# A minibinder against an Enterococcus alpha-L-rhamnosidase C-terminal domain-containing protein

Target sequence: MFASYGYWFVRHLLGIQMTSAGILIQPAIDVPLAHVKGSLQSTFGLVALSWEKTDRTVRLTVELPRTCGYEISQMKGFRKVSEKIEDEGSRKKVTVSIRLLLN

Starting binder sequence: HHKKRRSLTLRLKLTDKDNIDELKEFYDRLIDFFEEIKMPEWVEMLRKEKEEIVEYIEKHGGIPYYVNELEIEEEN

Computed backbone of the complex, before any changes:
Amino acid sequence: MFASYGYWFVRHLLGIQMTSAGILIQPAIDVPLAHVKGSLQSTFGLVALSWEKTDRTVRLTVELPRTCGYEISQMKGFRKVSEKIEDEGSRKKVTVSIRLLLN
Amino acid sequence: HHKKRRSLTLRLKLTDKDNIDELKEFYDRLIDFFEEIKMPEWVEMLRKEKEEIVEYIEKHGGIPYYVNELEIEEEN
């Protein structure tokens, strides 16, 4: 069974790291990409993530199973402005607004 | 004023030895994208991962999970 091998691009491009309690989310918003979207079949089920930069704001959306834990990592040069969780039955949708710090 | 930014959309459904060519193509397209936007350190890591995952699948017959969809777009 695969357990010790991980995708580098999943961790560093999608910003998804599996932990024993759920997922750690650290989107790659400091790279020269305007938009990233992807989904992963994980041991917790389907995790879908997207983010988009507009002006000085990044909007991050994560969809995951309701019972799956998550944590959004702190990112240097950025501040989380808001976080909203919408319950969609067996799944939840997390929407996060992140502000790019100037200078 | 609409300008085209470099973008890439990929799917990777199965990662076993019957689908190694599809997996290699997935990585090659990612590598090409990051070469074109001039991120050589990322290109190096993707090439290393491509070799490691192909070797793993050849040895073990597959891996237990996959990325369903990946879409990325260059910043400008």
């Amino acid at each position: 069974m695969f357990a010790s091998y991980g995708y580098w691009f999943v961790r560093h491009l999608l910003g998804i790291q599996m932990t024993s309690a759920g997922i750690l989310i650290q989107p790659a918003i400091d790279v020269p990409l305007a938009h990233v979207k992807g989904s992963l079949q994980s041991t917790f089920g389907l995790v879908a993530l997207s983010w988009e930069k507009t002006d000085r704001t990044v909007r991050l959306t994560v969809e995951l199973p309701r019972t799956c834990g998550y944590e959004i990592s702190q990112m240097k040069g950025f501040r989380k402005v808001s976080e909203k969780i919408e319950d969609e039955g067996s799944r939840k949708k997390v929407t996060v607004s992140i502000r790019l710090l100037l200078n | 004023h609409h300008k085209k930014r470099r973008s890439l959309t990929l799917r990777l459904k199965l990662t076993d030895k019957d689908n190694i060519d599809e997996l290699k193509e997935f990585y090659d397209r990612l590598i090409d994208f990051f070469e074109e936007i001039k991120m050589p350190e990322w290109v190096e890591m993707l090439r290393k991962e491509k070799e490691e995952i192909v070797e793993y699948i050849e040895k073990h017959g597959g891996i237990p999970y996959y990325v369903n969809e990946l879409e990325i777009e260059e910043e400008n």

All structures and binding outcomes described here are computed predictions, and none has been measured.

## The second strand and the helices

The first mutant, M45→L with L70→N, is predicted to be strongly deleterious. In the starting binder, M45 in the second helix rests against target W8, while L70 in the second strand meets target F9, L13 and L14. The mutant has no reliably modelled binding mode. Placing a polar amide in that hydrophobic cluster is the likelier cause, and the starting sequence remains the working design.

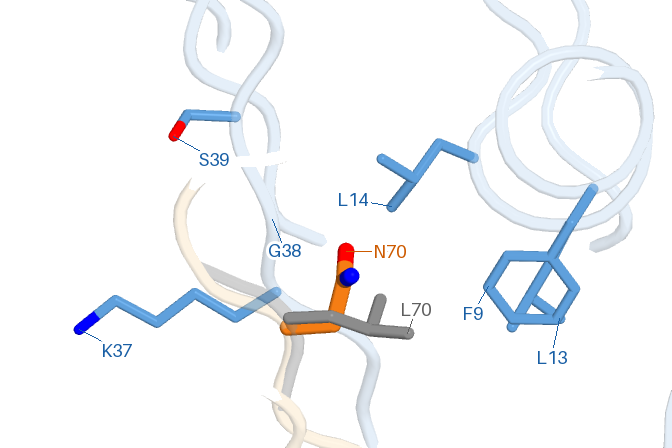
Binder L70→N near target F9, L13, L14 and K37 to S39, with the old side chain gray, the new one orange and the target blue. Only one of the repeated predictions is pictured each time, with dashes for its possible hydrogen bonds; the discussion ignores those that don't recur across predictions.

F33→Y with M45→I is predicted to be neutral and is not retained. Binder Y33, in the first helix, still touches target L33, and binder I45 still touches target W8. Both sites appear to tolerate a similar side chain.

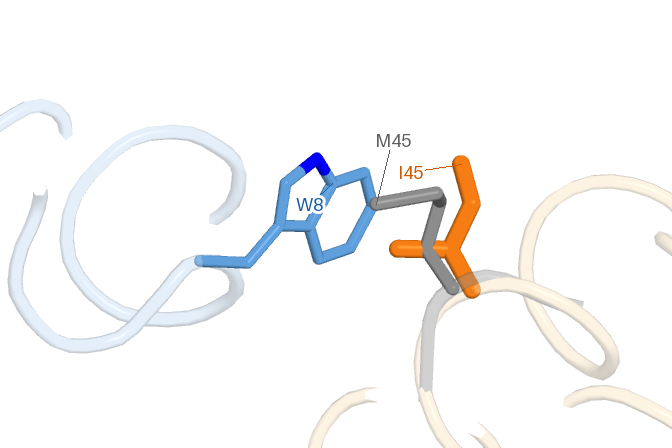
Binder M45→I beside target W8.

## The loops and their neighbours

D18→N with E75→A is expected to help, and this mutant becomes the working design. Binder loop position 18 has no persistent target contact in either form. Near the binder's C-terminus, A75 gives up the glutamate's salt bridge to target K53 but keeps the backbone hydrogen bond to target P32 and the contacts with P32, L33 and A34. The salt bridge thus seems dispensable. Binder N68 also gains a hydrogen bond to target S39, though neither mutation can be credited alone.

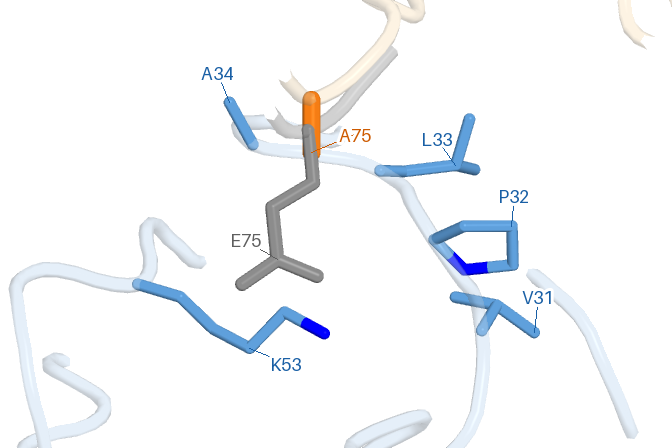
Binder E75→A with target V31, P32, L33, A34 and K53.

Combining W42→F with Y65→G is predicted to be deleterious. In the binder's second helix, F42 retains target W8, L13 and V31 but loses H12. In the loop before the second strand, G65 keeps a backbone hydrogen bond to target Y7 but loses the tyrosine's packing against Y7, M18 and S42. Removing that ring and loosening the loop plausibly accounts for the decline.

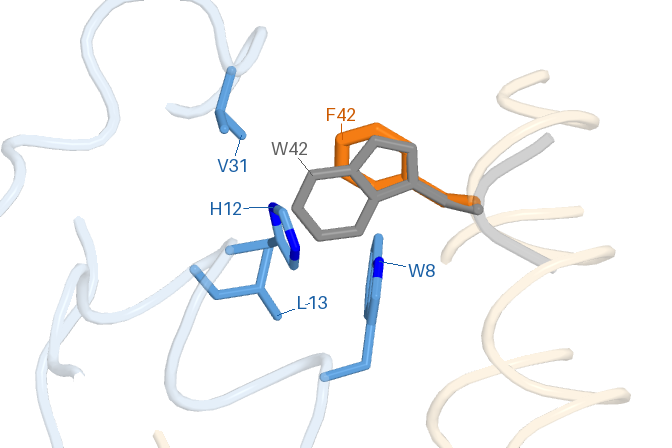
Binder W42→F among target W8, H12, L13 and V31.

## The paired strands and the adjoining helix

The mutant carrying E69→D and L70→N is expected to hurt severely. Binder E69 ordinarily pairs with target S39 through its backbone, and L70 lies against target L13 and L14, but no dependable complex emerges after the change. Aspartate is a poor strand former and may contribute. Still, asparagine at 70 has now accompanied this result with different partners, suggesting that the position needs a hydrophobic side chain.

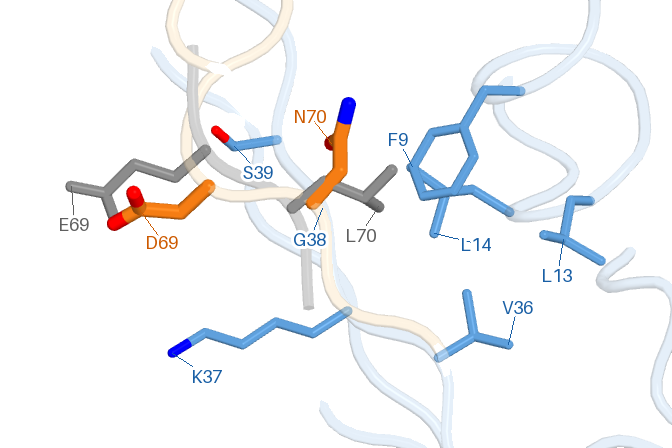
Binder L70→N and E69→D near target F9, L13, L14 and V36 to S39.

L46→F and E52→Y, both in the second helix, are together predicted to be deleterious. Binder F46 adds target F9 to its contact with W8, and binder Y52 adds target F2 to its contact with Y5. Meanwhile, binder N68 loses its side-chain hold on target S39. The larger rings may shift the fit; extra aromatic contact is evidently no guarantee of improvement.

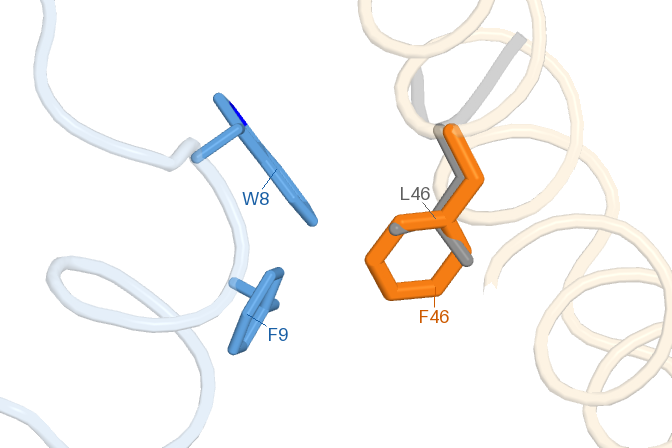
Binder L46→F beside target W8 and F9.

A large deleterious effect is predicted for E71→L with I72→M. Binder position 71 keeps its backbone pairing with target K37, but its side chain moves from target H35 to K37. Binder M72 keeps target L13 while exchanging V36 for L33. A flexible methionine may brace the strand less well than a β-branched isoleucine, although the glutamate's loss could matter too.

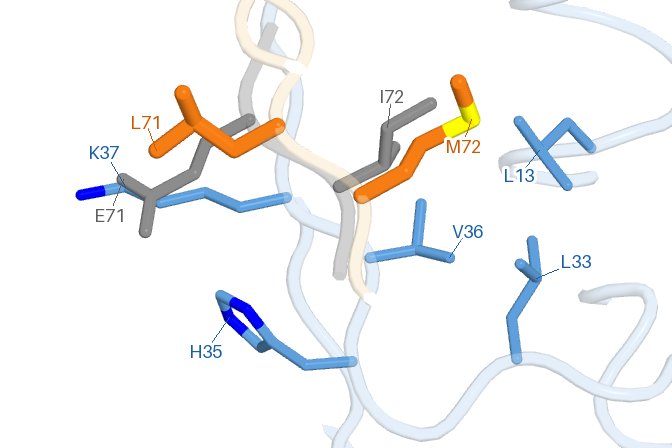
Binder I72→M and E71→L with target L13, L33, H35, V36 and K37.

## The target's aromatic patch

W42→F with I63→L is predicted to be beneficial, and both mutations enter the working design. Binder F42 again releases target H12 while holding W8, L13 and V31. Binder loop residue L63 reaches target Y7 as well as F2, and binder V67 and L70 gain contacts with target Y7 and F9, respectively. The binder may settle more closely around these rings. Phenylalanine at 42 is clearly compatible with improvement, which points to Y65→G as the earlier liability.

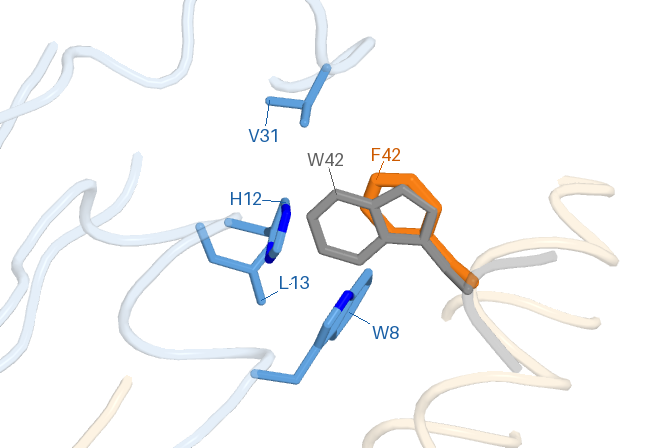
Binder W42→F with target W8, H12, L13 and V31.

Introducing F42→L and Y65→H is expected to hurt greatly. Binder L42 retains only target W8, losing L13 and V31. Binder H65 still meets target M18 and S42, but loses G6, L40 and all contact with Y7, including the hydrogen bonds. Both replacements are smaller and probably leave their sites underfilled.

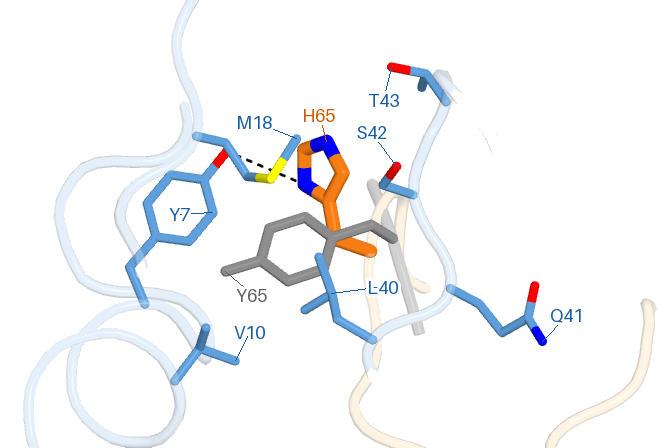
Binder Y65→H near target Y7, V10, M18 and L40 to T43.

Y27→M with the reversion L63→I is predicted to be strongly deleterious. In the binder's first helix, M27 still touches target F9, though without an aromatic ring to set against it. Binder I63 keeps target Y7 but loses F2. These modest contact changes do not fully explain so large an effect.

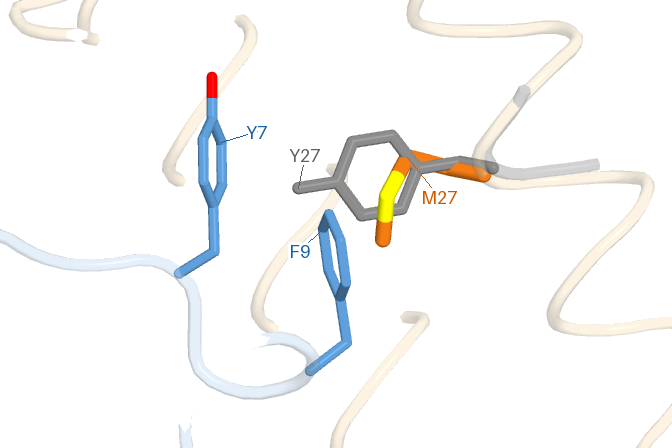
Binder Y27→M beside target Y7 and F9.

The next mutant, M39→D with E49→G, is expected to hurt severely. Binder M39, in the loop between the helices, lies against target P32, which aspartate scarcely reaches. Binder E49 contacts target F2, Y7 and W8 and hydrogen-bonds to the W8 backbone, whereas glycine only grazes W8. The glutamate appears to serve as both a packing surface and a polar anchor, and glycine may also destabilize the helix.

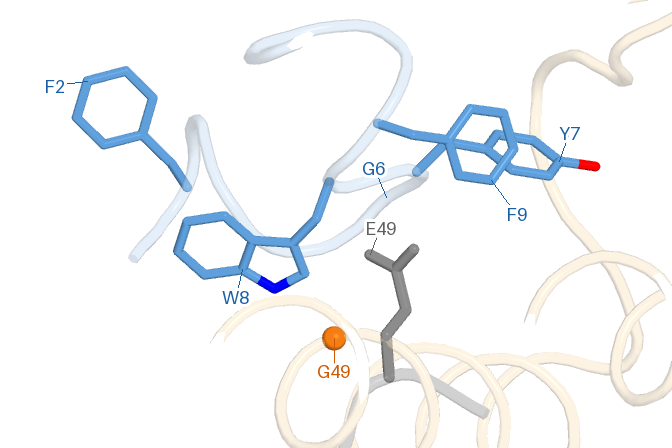
Binder E49→G near target F2 and G6 to F9.

For Y56→E with L63→D, the prediction is strongly deleterious. At position 56 in the binder's second helix, glutamate keeps target F2 but loses A3. Binder D63 gains a hydrogen bond to target Y7 but loses F2. That bond probably cannot repay the cost of bringing carboxylates into a largely nonpolar patch.

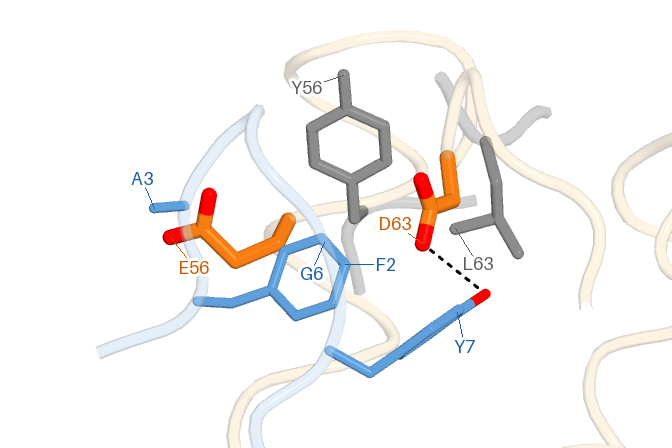
Binder L63→D and Y56→E with target F2, A3, G6 and Y7.

## The hydrophobic centre and its margins

L30→I with A75→L is expected to hurt greatly. Binder I30, in the first helix, preserves the contact with target F9. Binder L75 keeps the backbone bond to target P32 and adds A34 to its contacts with P32 and L33. The contacts offer no clear explanation, though β-branching may suit the helix poorly.

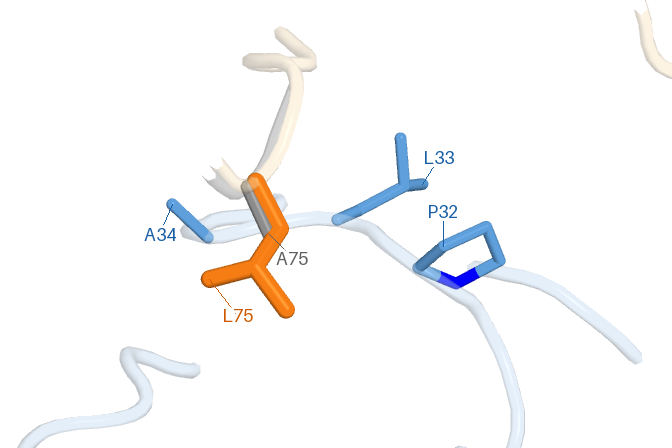
Binder A75→L beside target P32, L33 and A34.

Y56→F with I72→Q is predicted to be strongly deleterious. In the working design, binder Y56 covers target F2 and A3, and binder I72 sits against target L33 and V36. The mutant cannot be placed on the target with any certainty. Since phenylalanine preserves the ring, the polar glutamine at a hydrophobic site is the more probable cause.

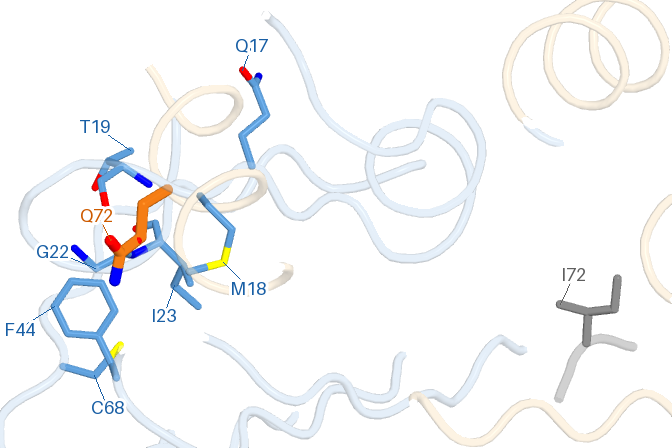
Binder I72→Q, with the mutant superimposed on the earlier design's pose, shown with target Q17, M18, T19, G22, I23, F44 and C68.

Pairing I53→R with L70→F is expected to hurt. In the binder's second helix, R53 keeps target Y7 but loses F2. Binder F70 keeps target F9 and trades L14 for L13 and V36. The ring may fit less well than leucine despite being hydrophobic, or the new charge beside the target's aromatic residues may be responsible.

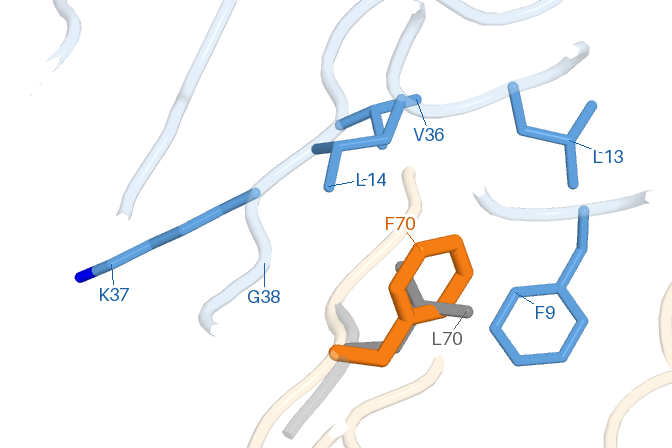
Binder L70→F among target F9, L13, L14, V36, K37 and G38.

Y27→W with E52→R is predicted to be strongly deleterious. Binder W27 touches target Y7 in addition to F9, while binder position 52 only brushes target F2 before and after. The contacts leave the decline unexplained; the bulky indole or the charge reversal could disturb the binder's own helices.

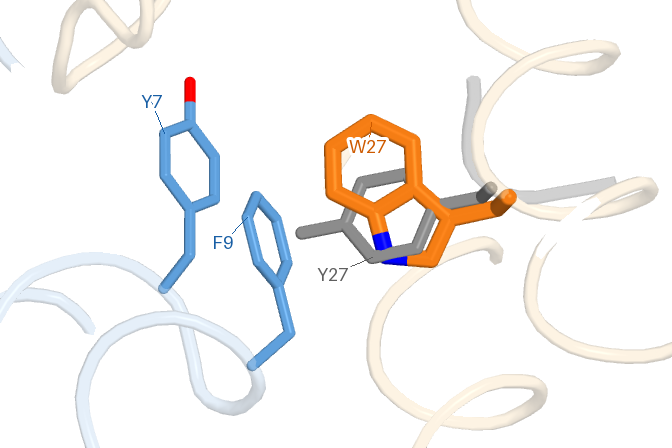
Binder Y27→W beside target Y7 and F9.

L46→Q with E71→V is expected to hurt. Binder Q46 still meets target W8, but with a polar group. Binder V71 maintains backbone pairing with target K37 and, like leucine before it, loses H35. Binder Y27, F33 and F34 also lose contacts with target F9, L33 and L13, respectively, suggesting that the first helix shifts.

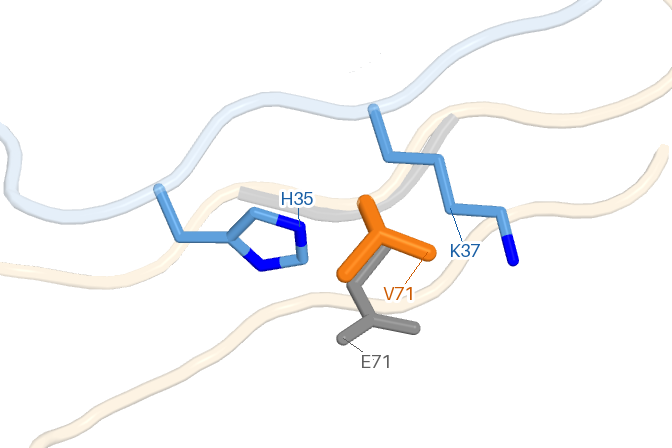
Binder E71→V beside target H35 and K37.

## What the target asks of a binder

The best design carries D18→N, W42→F, I63→L and E75→A. It is predicted to be strongly beneficial relative to the start, and its interface is modelled with confidence.

Final binder sequence: HHKKRRSLTLRLKLTDKNNIDELKEFYDRLIDFFEEIKMPEFVEMLRKEKEEIVEYIEKHGGLPYYVNELEIEEAN

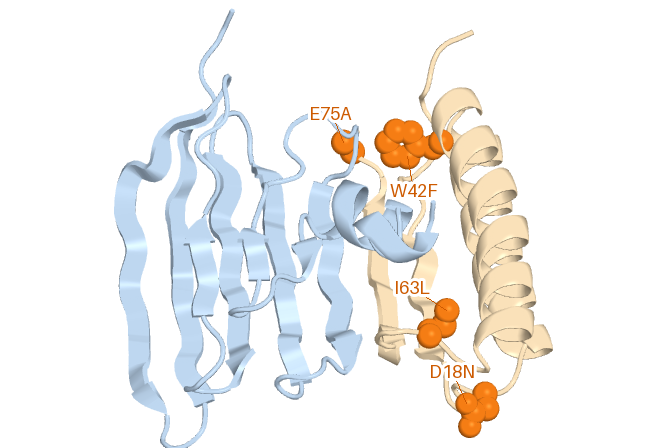
The final complex, with the target pale blue, the binder pale orange and side chains that differ from the start shown as orange spheres.

The predictions favor a binder that extends the target's sheet while covering the neighbouring hydrophobic surface. Binder residues 66 to 73 pair through their backbone with target Q41, S39, K37, H35 and A34, and binder A75 continues the pairing at P32. Along this strand, leucine is favored at 70, against target F9 and L14, and isoleucine at 72, against target L33 and V36. Glutamate at 71 preserves contact with target H35.

Over the target's aromatic patch, the preferred binder residues are Y27 and L30 against F9, F42 and L46 against W8, and I53, Y56 and L63 around F2. Binder Y65 and E49 combine packing with hydrogen bonds to the target backbone at Y7 and W8. Binder positions 33 and 45 appear tolerant of conservative change, and the salt bridge to target K53 seems unnecessary.

The predictions disfavor polar residues at binder positions 70 and 72, new charges around target F2, and smaller side chains at 49 and 65 or anything smaller than phenylalanine at 42. Added bulk at 27, 46, 70 or 75 also accompanies poorer predicted binding. Because the mutations were made in pairs, these preferences for individual positions remain inferences.